# Minibinder design against a Butyrivibrio RelE/ParE family toxin

The target was a type II toxin-antitoxin system RelE/ParE family toxin from unclassified Butyrivibrio.

Target sequence: MDNYQIVMTPRARFELEEAFVAILELSASLDIAENYIDSIKNAVDQLSAFPKRGRIRERGEFAGKGYREIYIKEYTVIYRINEQALQIQIVAIKPSSIK

Starting binder sequence: EKVLKEKGNKLIFYLKEENFKLYVEFDLKTGKITYKYVAKEKLGRRYTGETKDFAVVLFASENGVPELVILDKKKKKVYRKFLDNIEVQ

Predicted starting complex, target first:
């Protein structure tokens, strides 16, 4: 059983903060925004044990290059698996309505 | 050290950490943000503050430039400002 290290790119880290701000604006609540982001982080953390859980991304940005995606709440997390390094690289976290 | 308070027609946010210092005045009538930001290192985490009527968030953008976000809870309106480091040589 392999356990993959989660690595977030600078873009993915920033997009997670933008998601935080978007939920904060929508909800007017720090607690709601923090819990929302924690849910996304938890789904990402689970990829450490289940790296192939996400389907291959076939449309939009990163399509056709072996990237995978999971959907969580209103966001899509886009990642790739580096088998040699036992790493999962989170490359983007975007609203699911955006390709 | 963190202080977030309303005084008169201003919201005042002060944040002092080992490697940076931030002072913010937010004008409640005009929505104008003025600030002083002095830092030796990139911002390493999100910082928040909250009062009954306001929330404040400080975080780093993709290229490391700090961004300040102020939520007016009654108006449900967000004000945003990228912060320039005023410590120059």
């Amino acid at each position: 059983m392999d356990n993959y290290q989660i690595v977030m790119t600078p873009r993915a880290r920033f997009e997670l903060e933008e998601a935080f701000v978007a939920i904060l604006e929508l909800s007017a609540s720090l607690d709601i925004a923090e819990n929302y982001i924690d849910s996304i982080k938890n789904a990402v953390d689970q990829l450490s044990a289940f790296p192939k859980r996400g389907r291959i991304r076939e449309r939009g940005e990163f399509a056709g290059k072996g990237y995978r995606e999971i959907y969580i709440k209103e966001y899509t997390v886009i990642y790739r698996i580096n088998e040699q390094a036992l790493q999962i690289q989170i490359v983007a976290i975007k609203p699911s309505s955006i390709k | 050290e963190k202080v977030l308070k309303e005084k008169g027609n201003k919201l005042i946010f002060y944040l002092k950490e080992e490697n940076f210092k931030l002072y913010v005045e937010f004008d409640l009538k005009t929505g104008k943000i003025t600030y002083k930001y002095v830092a030796k290192e990139k911002l390493g985490r999100r910082y928040t503050g909250e009062t009954k009527d306001f929330a404040v968030v400080l975080f780093a953008s993709e290229n490391g430039v700090p961004e300040l976000v102020i939520l007016d809870k009654k108006k449900k309106k967000v004000y945003r400002k990228f912060l320039d480091n005023i410590e120059v040589q």

All structures and binding effects described here were predicted computationally rather than measured.

## Design 1: V69M

With V69M, computed binding went down relative to the starting binder. Val69, on binder strand 7, had packed against the target's Val21. Methionine kept that contact and also reached target Leu24, so the contacts alone did not explain the drop. A long, flexible side chain may have fitted less neatly than compact valine.

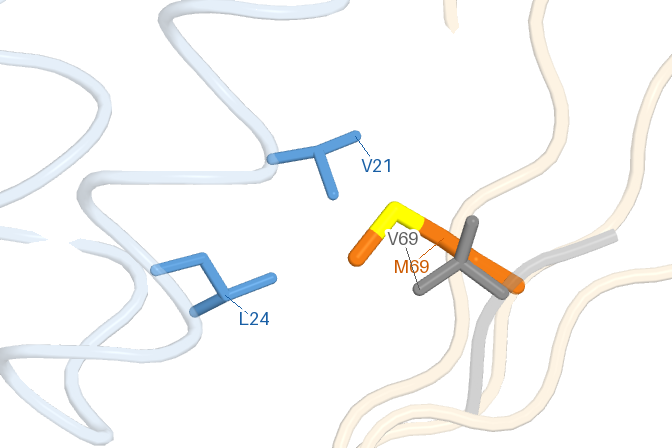
V69M beside target Val21 and Leu24, with the old side chain in gray, the new one in orange and target residues in blue. These views use one predicted model apiece and draw its polar contacts as dashes; the text counts only contacts that most of the models share.

## Design 2: E50H/E62Q

E50H/E62Q sent computed binding sharply down. In the running best, Glu50 on strand 5 lay against target Leu30, and loop residue Glu62 against target Arg11 and Phe14. The variant had no reliable docking arrangement, so its contacts could not be read. Either the new ring at 50 or the loss of negative charge near Arg11 could have been responsible.

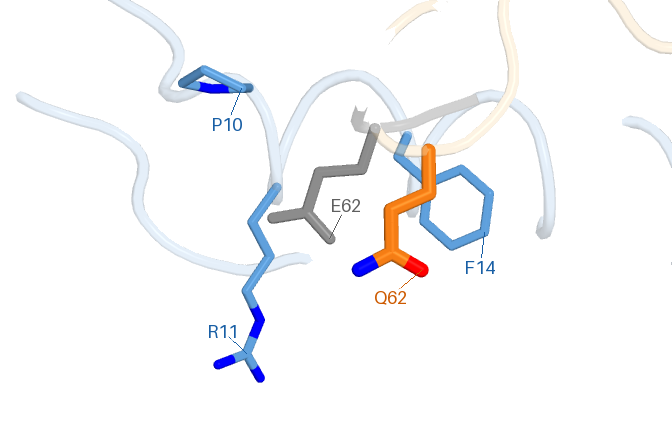
E62Q with target Pro10, Arg11 and Phe14.

## Design 3: E50W/A55I

Computed binding fell steeply with E50W/A55I, and the binder could not be placed with confidence. Glu50 and Ala55, on neighboring binder strands, had both touched target Leu30. Larger hydrophobic side chains can suit an exposed leucine, but these may have crowded it.

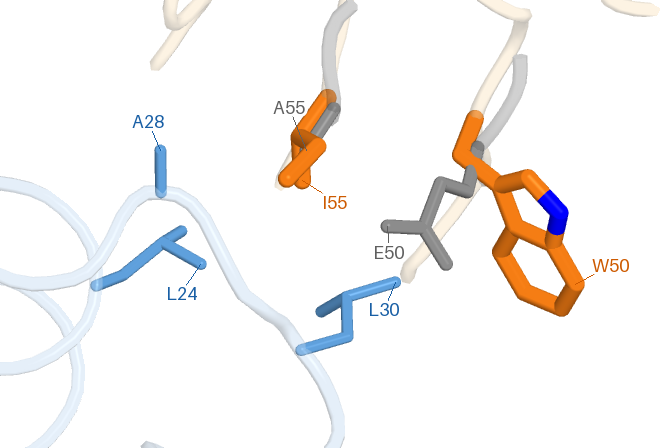
A55I and E50W with target Leu24, Ala28 and Leu30.

## Design 4: K73H/R80S

K73H/R80S lowered computed binding. Binder loop residue Lys73 had only grazed target Ala28, whereas histidine packed against both Leu24 and Ala28. On strand 8, serine gave up Arg80's salt bridge to target Glu18 and found no lasting partner.

The binder also shifted. Its Thr48 gained target Phe20, Ala55 left Leu30, Phe59 left Val21, and Glu67 moved away from Glu18. The lost bridge was a plausible cause, though neither substitution was tested alone.

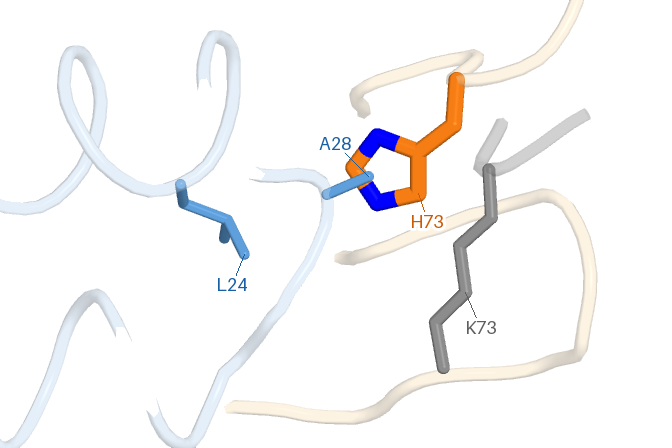
K73H with target Leu24 and Ala28.

## Design 5: E67N/V69T

E67N/V69T left computed binding about the same. Glu67, on binder strand 7, had sat near the like-charged target Glu18; asparagine removed that pairing but made no stable contact. Threonine, similar in shape to valine, stayed against target Val21, and binder Thr48 picked up Phe20. Relief of repulsion may have been offset by a more polar residue at 69. Neither substitution was kept.

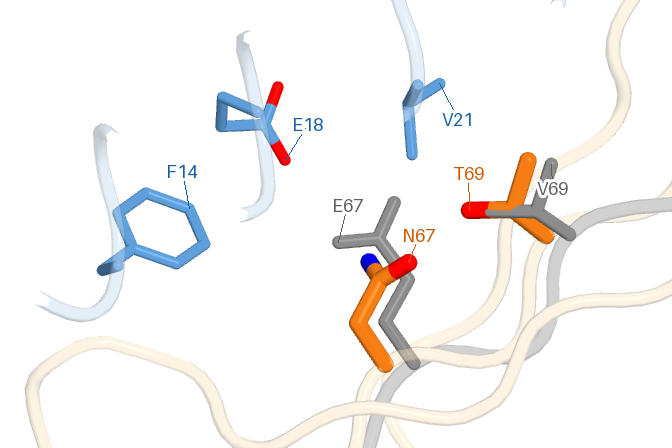
V69T and E67N with target Phe14, Glu18 and Val21.

## Design 6: E50W

On its own, E50W drove computed binding far down. Glu50 had rested on target Leu30, and with tryptophan no dependable complex emerged. This substitution was therefore enough to produce a drop like that of design 3, leaving the effect of A55I unknown. The site may have needed a slimmer side chain, or the acidic group itself.

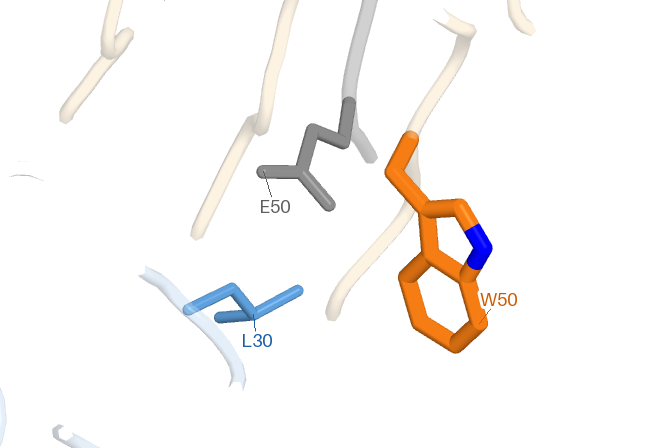
E50W beside target Leu30.

## Design 7: E50M/V69L

For E50M/V69L, computed binding went down by a wide margin. The original residues had contacted target Leu30 and Val21, respectively, but the variant's placement was too uncertain to interpret. Methionine is unbranched, so ring bulk could not explain every loss involving position 50. Glutamate's charge may have mattered, or leucine at 69 may have fitted poorly, as methionine seemed to in design 1.

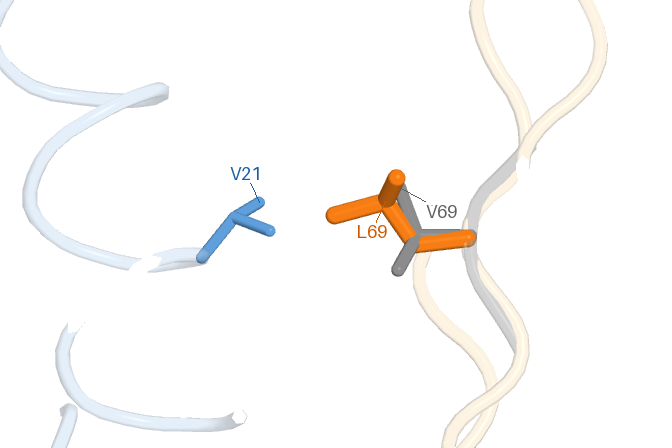
V69L near target Val21, with the variant laid onto the earlier design's pose.

## Design 8: F59Y/A60P

Computed binding was essentially unchanged by F59Y/A60P. Phe59, on binder strand 6, had packed against target Phe14, Glu17 and Val21. Tyrosine preserved this packing and added a hydrogen bond to target Glu18, while binder Arg46 gained packing against Glu17. Proline, like alanine, only brushed Phe14. Its awkward fit in a strand may have cancelled any benefit of the hydrogen bond. The starting binder remained the running best.

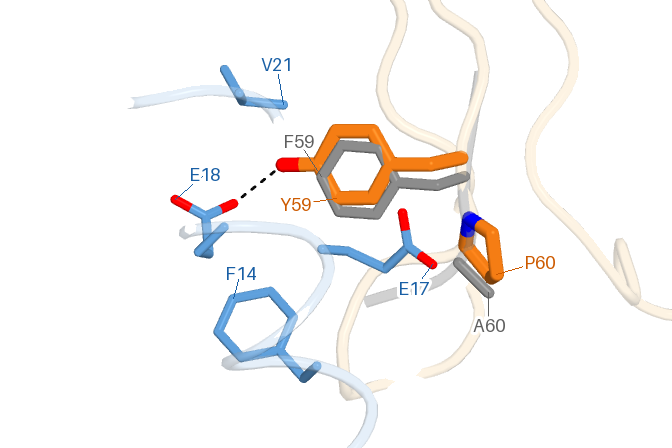
F59Y and A60P with target Phe14, Glu17, Glu18 and Val21.

## Design 9: A55Y/V57Y

A55Y/V57Y brought a large fall in computed binding. These small residues on binder strand 6 had met target Leu30 and Phe20, respectively, and the tyrosines yielded no trustworthy binding mode. The target already supplied bulky side chains here, so added rings may have held the binder's sheet away from the helical surface.

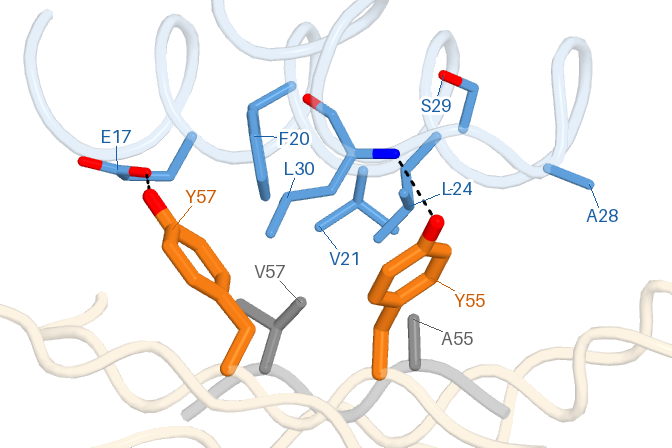
A55Y and V57Y with target residues including Phe20, Val21, Leu24 and Leu30.

## Design 10: V57T/F59Y

With V57T/F59Y, computed binding dropped heavily and the binder's position became uncertain. Val57 had packed against target Phe20, and Phe59 against Phe14, Glu17 and Val21. Because F59Y had been tolerated in design 8, suspicion fell on V57T, which would put a hydroxyl against an aromatic ring. It was not tested separately, however.

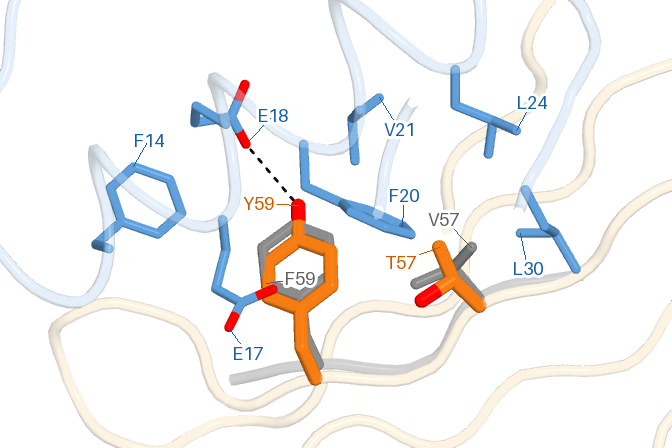
F59Y and V57T with target residues including Phe14, Glu18, Phe20 and Val21.

## Design 11: S61K/R80L

Computed binding went far down with S61K/R80L. Ser61, on binder strand 6, had lain against target Phe14, and Arg80 had paired with target Glu18. No convincing complex was obtained. Leucine could not form that salt bridge, and lysine may have been too long for the space beside Phe14; their effects could not be separated.

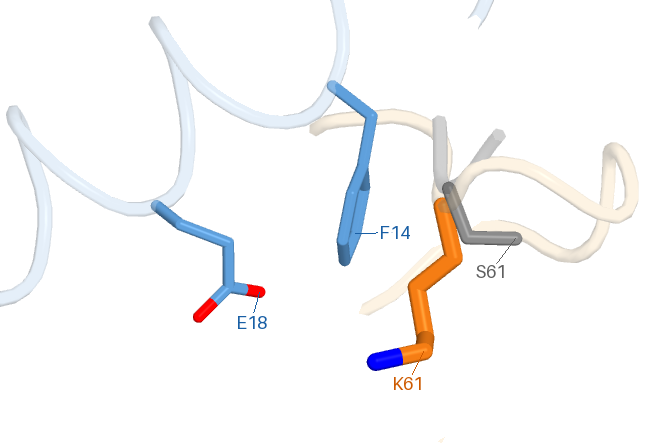
S61K with target Phe14 and Glu18.

## Design 12: A60L

A60L raised computed binding and became the running best. On binder strand 6, both alanine and leucine made only glancing contact with target Phe14, so the contacts did not account for the gain. Leucine may have steadied the strand carrying Phe59 and Ser61, though that was only an inference.

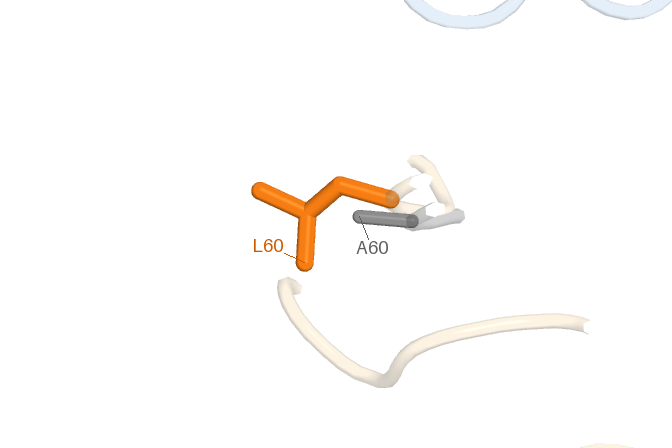
A60L, with no target residue close enough to be drawn.

## Design 13: L71F/V78K

Computed binding went up again when L71F/V78K was added. On binder strand 7, phenylalanine retained leucine's packing against target Leu24 and Ala28 and extended it to Glu25. On strand 8, lysine still packed against Glu25, as valine had, and also formed a salt bridge with it.

Both made chemical sense: the ring offered a broader surface, and lysine combined a nonpolar stem with a complementary charge. Neither could be credited alone, and both joined A60L in the running best.

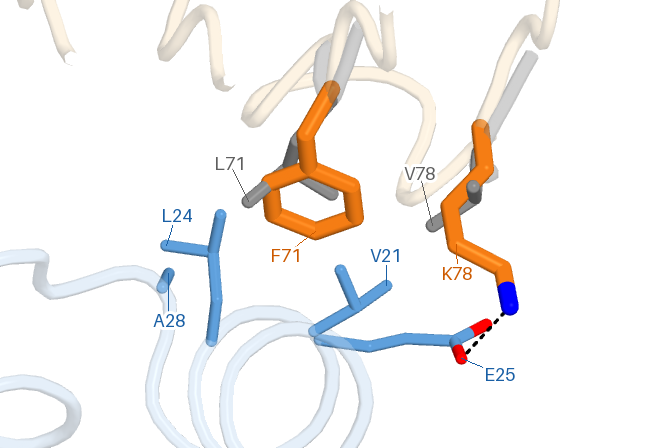
L71F and V78K with target Val21, Leu24, Glu25 and Ala28.

## Design 14: R46K/R80V

R46K/R80V took computed binding far below the running best. Binder loop residue Arg46 had packed against target Glu17 and Phe20 and formed a salt bridge with Glu17. Lysine kept Phe20 but paired with target Glu34 instead, while valine at 80 abandoned the Glu18 bridge.

Binder Phe59 and Ser61 both lost target Phe14, Thr48 lost Phe20, and Glu67 came near the like-charged Glu17. Together, the arginines appeared to have held the sheet in register.

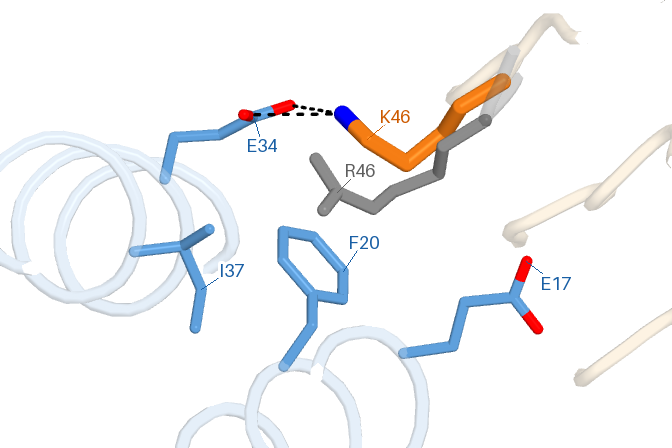
R46K with target Glu17, Phe20, Glu34 and Ile37.

## Design 15: R46Y/K78R

R46Y/K78R also cut computed binding severely, leaving no credible bound arrangement. Binder Arg46 and Lys78 had formed salt bridges with target Glu17 and Glu25, respectively. Arginine at 78 preserved the charge, whereas tyrosine at 46 could not, making R46Y the likelier but unproven cause.

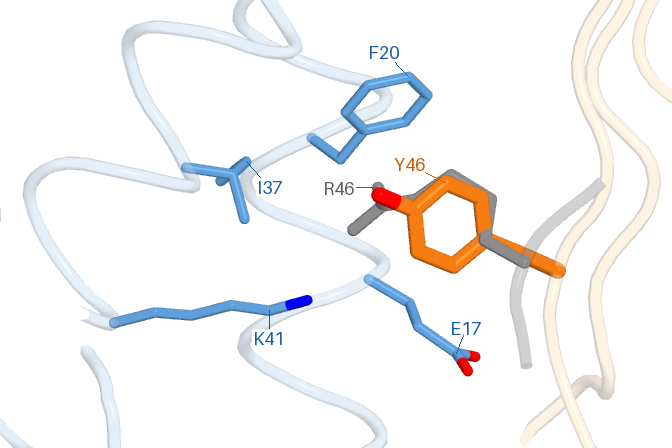
R46Y with target Glu17, Phe20, Ile37 and Lys41.

## Design 16: E1G/L28K

E1G/L28K made no appreciable difference to computed binding. Binder position 1, on the first strand, and position 28, in a loop, had no persistent target contact before or after. That was consistent with the neutral outcome, and the pair was not carried forward.

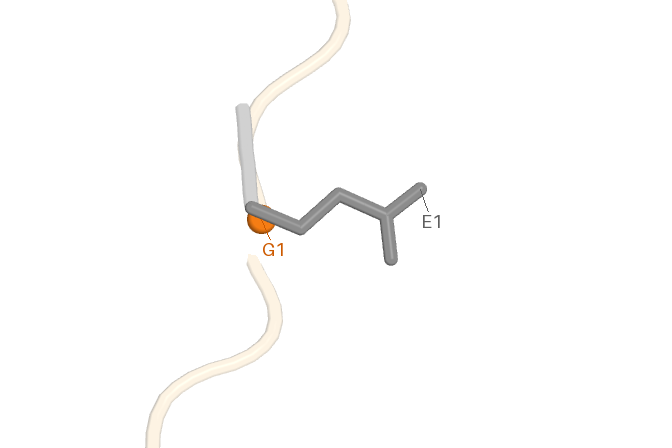
E1G, with no target residue near enough to be drawn.

## Design 17: L4A/E67I

With L4A/E67I, computed binding went up, giving a new running best. Position 4, on binder strand 1, stayed clear of the target. Isoleucine at 67 removed the charge near target Glu18 and packed against Phe14. Asparagine had removed the same charge in design 5 without a net gain, suggesting that the hydrophobic contact mattered, although L4A could also have contributed.

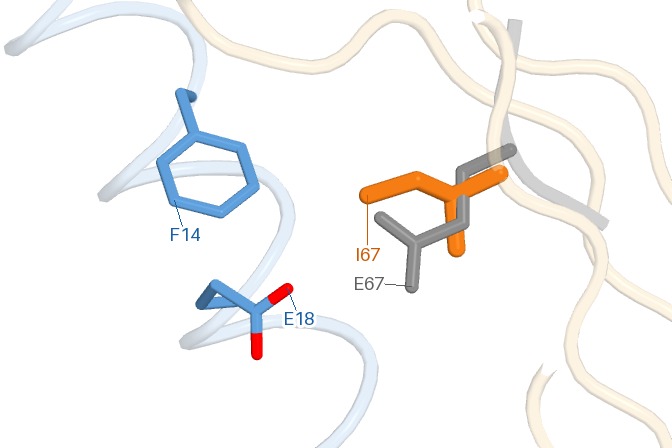
E67I with target Phe14 and Glu18.

## Overall best and the target's preferences

Design 17 was the overall best, carrying L4A/A60L/E67I/L71F/V78K. Its computed binding was far above that of the starting binder, and its interface was predicted with confidence.

Final binder sequence: EKVAKEKGNKLIFYLKEENFKLYVEFDLKTGKITYKYVAKEKLGRRYTGETKDFAVVLFLSENGVPILVIFDKKKKKKYRKFLDNIEVQ

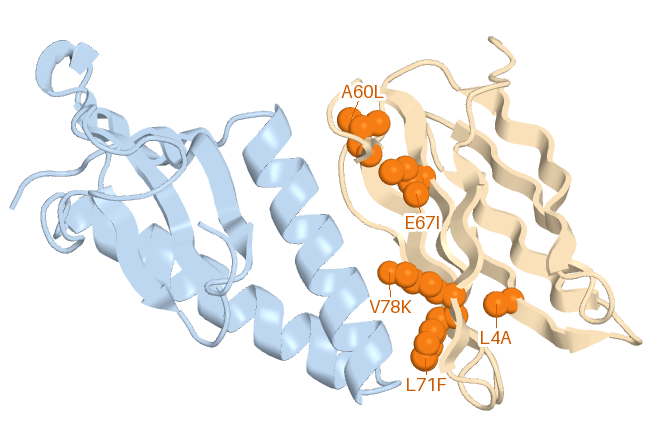
The final complex, with the target in pale blue, the binder in pale orange and side chains that differ from the start as orange spheres.

The predictions favored a binder sheet laid across the target's helical hydrophobic surface. Aromatic Phe59, small Ser61 and nonpolar Ile67 surrounded target Phe14, with Glu62 also reaching Pro10 and Arg11. Compact Val57 and Val69 met target Phe20 and Val21, while Phe71 covered Leu24, Glu25 and Ala28. Binder Thr48, Glu50 and Ala55 enclosed target Leu30. Leucine at binder position 60 was preferred to alanine despite minimal contact.

They also favored positive side chains opposite the target's glutamates: Arg46 for Glu17 and Glu34, Arg80 for Glu18, and Lys78 for Glu25.

The clearest substitutions to avoid were tryptophan at binder position 50 and methionine at 69, each of which lowered computed binding alone. Evidence from paired substitutions also argued against other replacements of Glu50, bulk at 55, 57 or 61, a polar residue at 57, and giving up Arg46 or Arg80.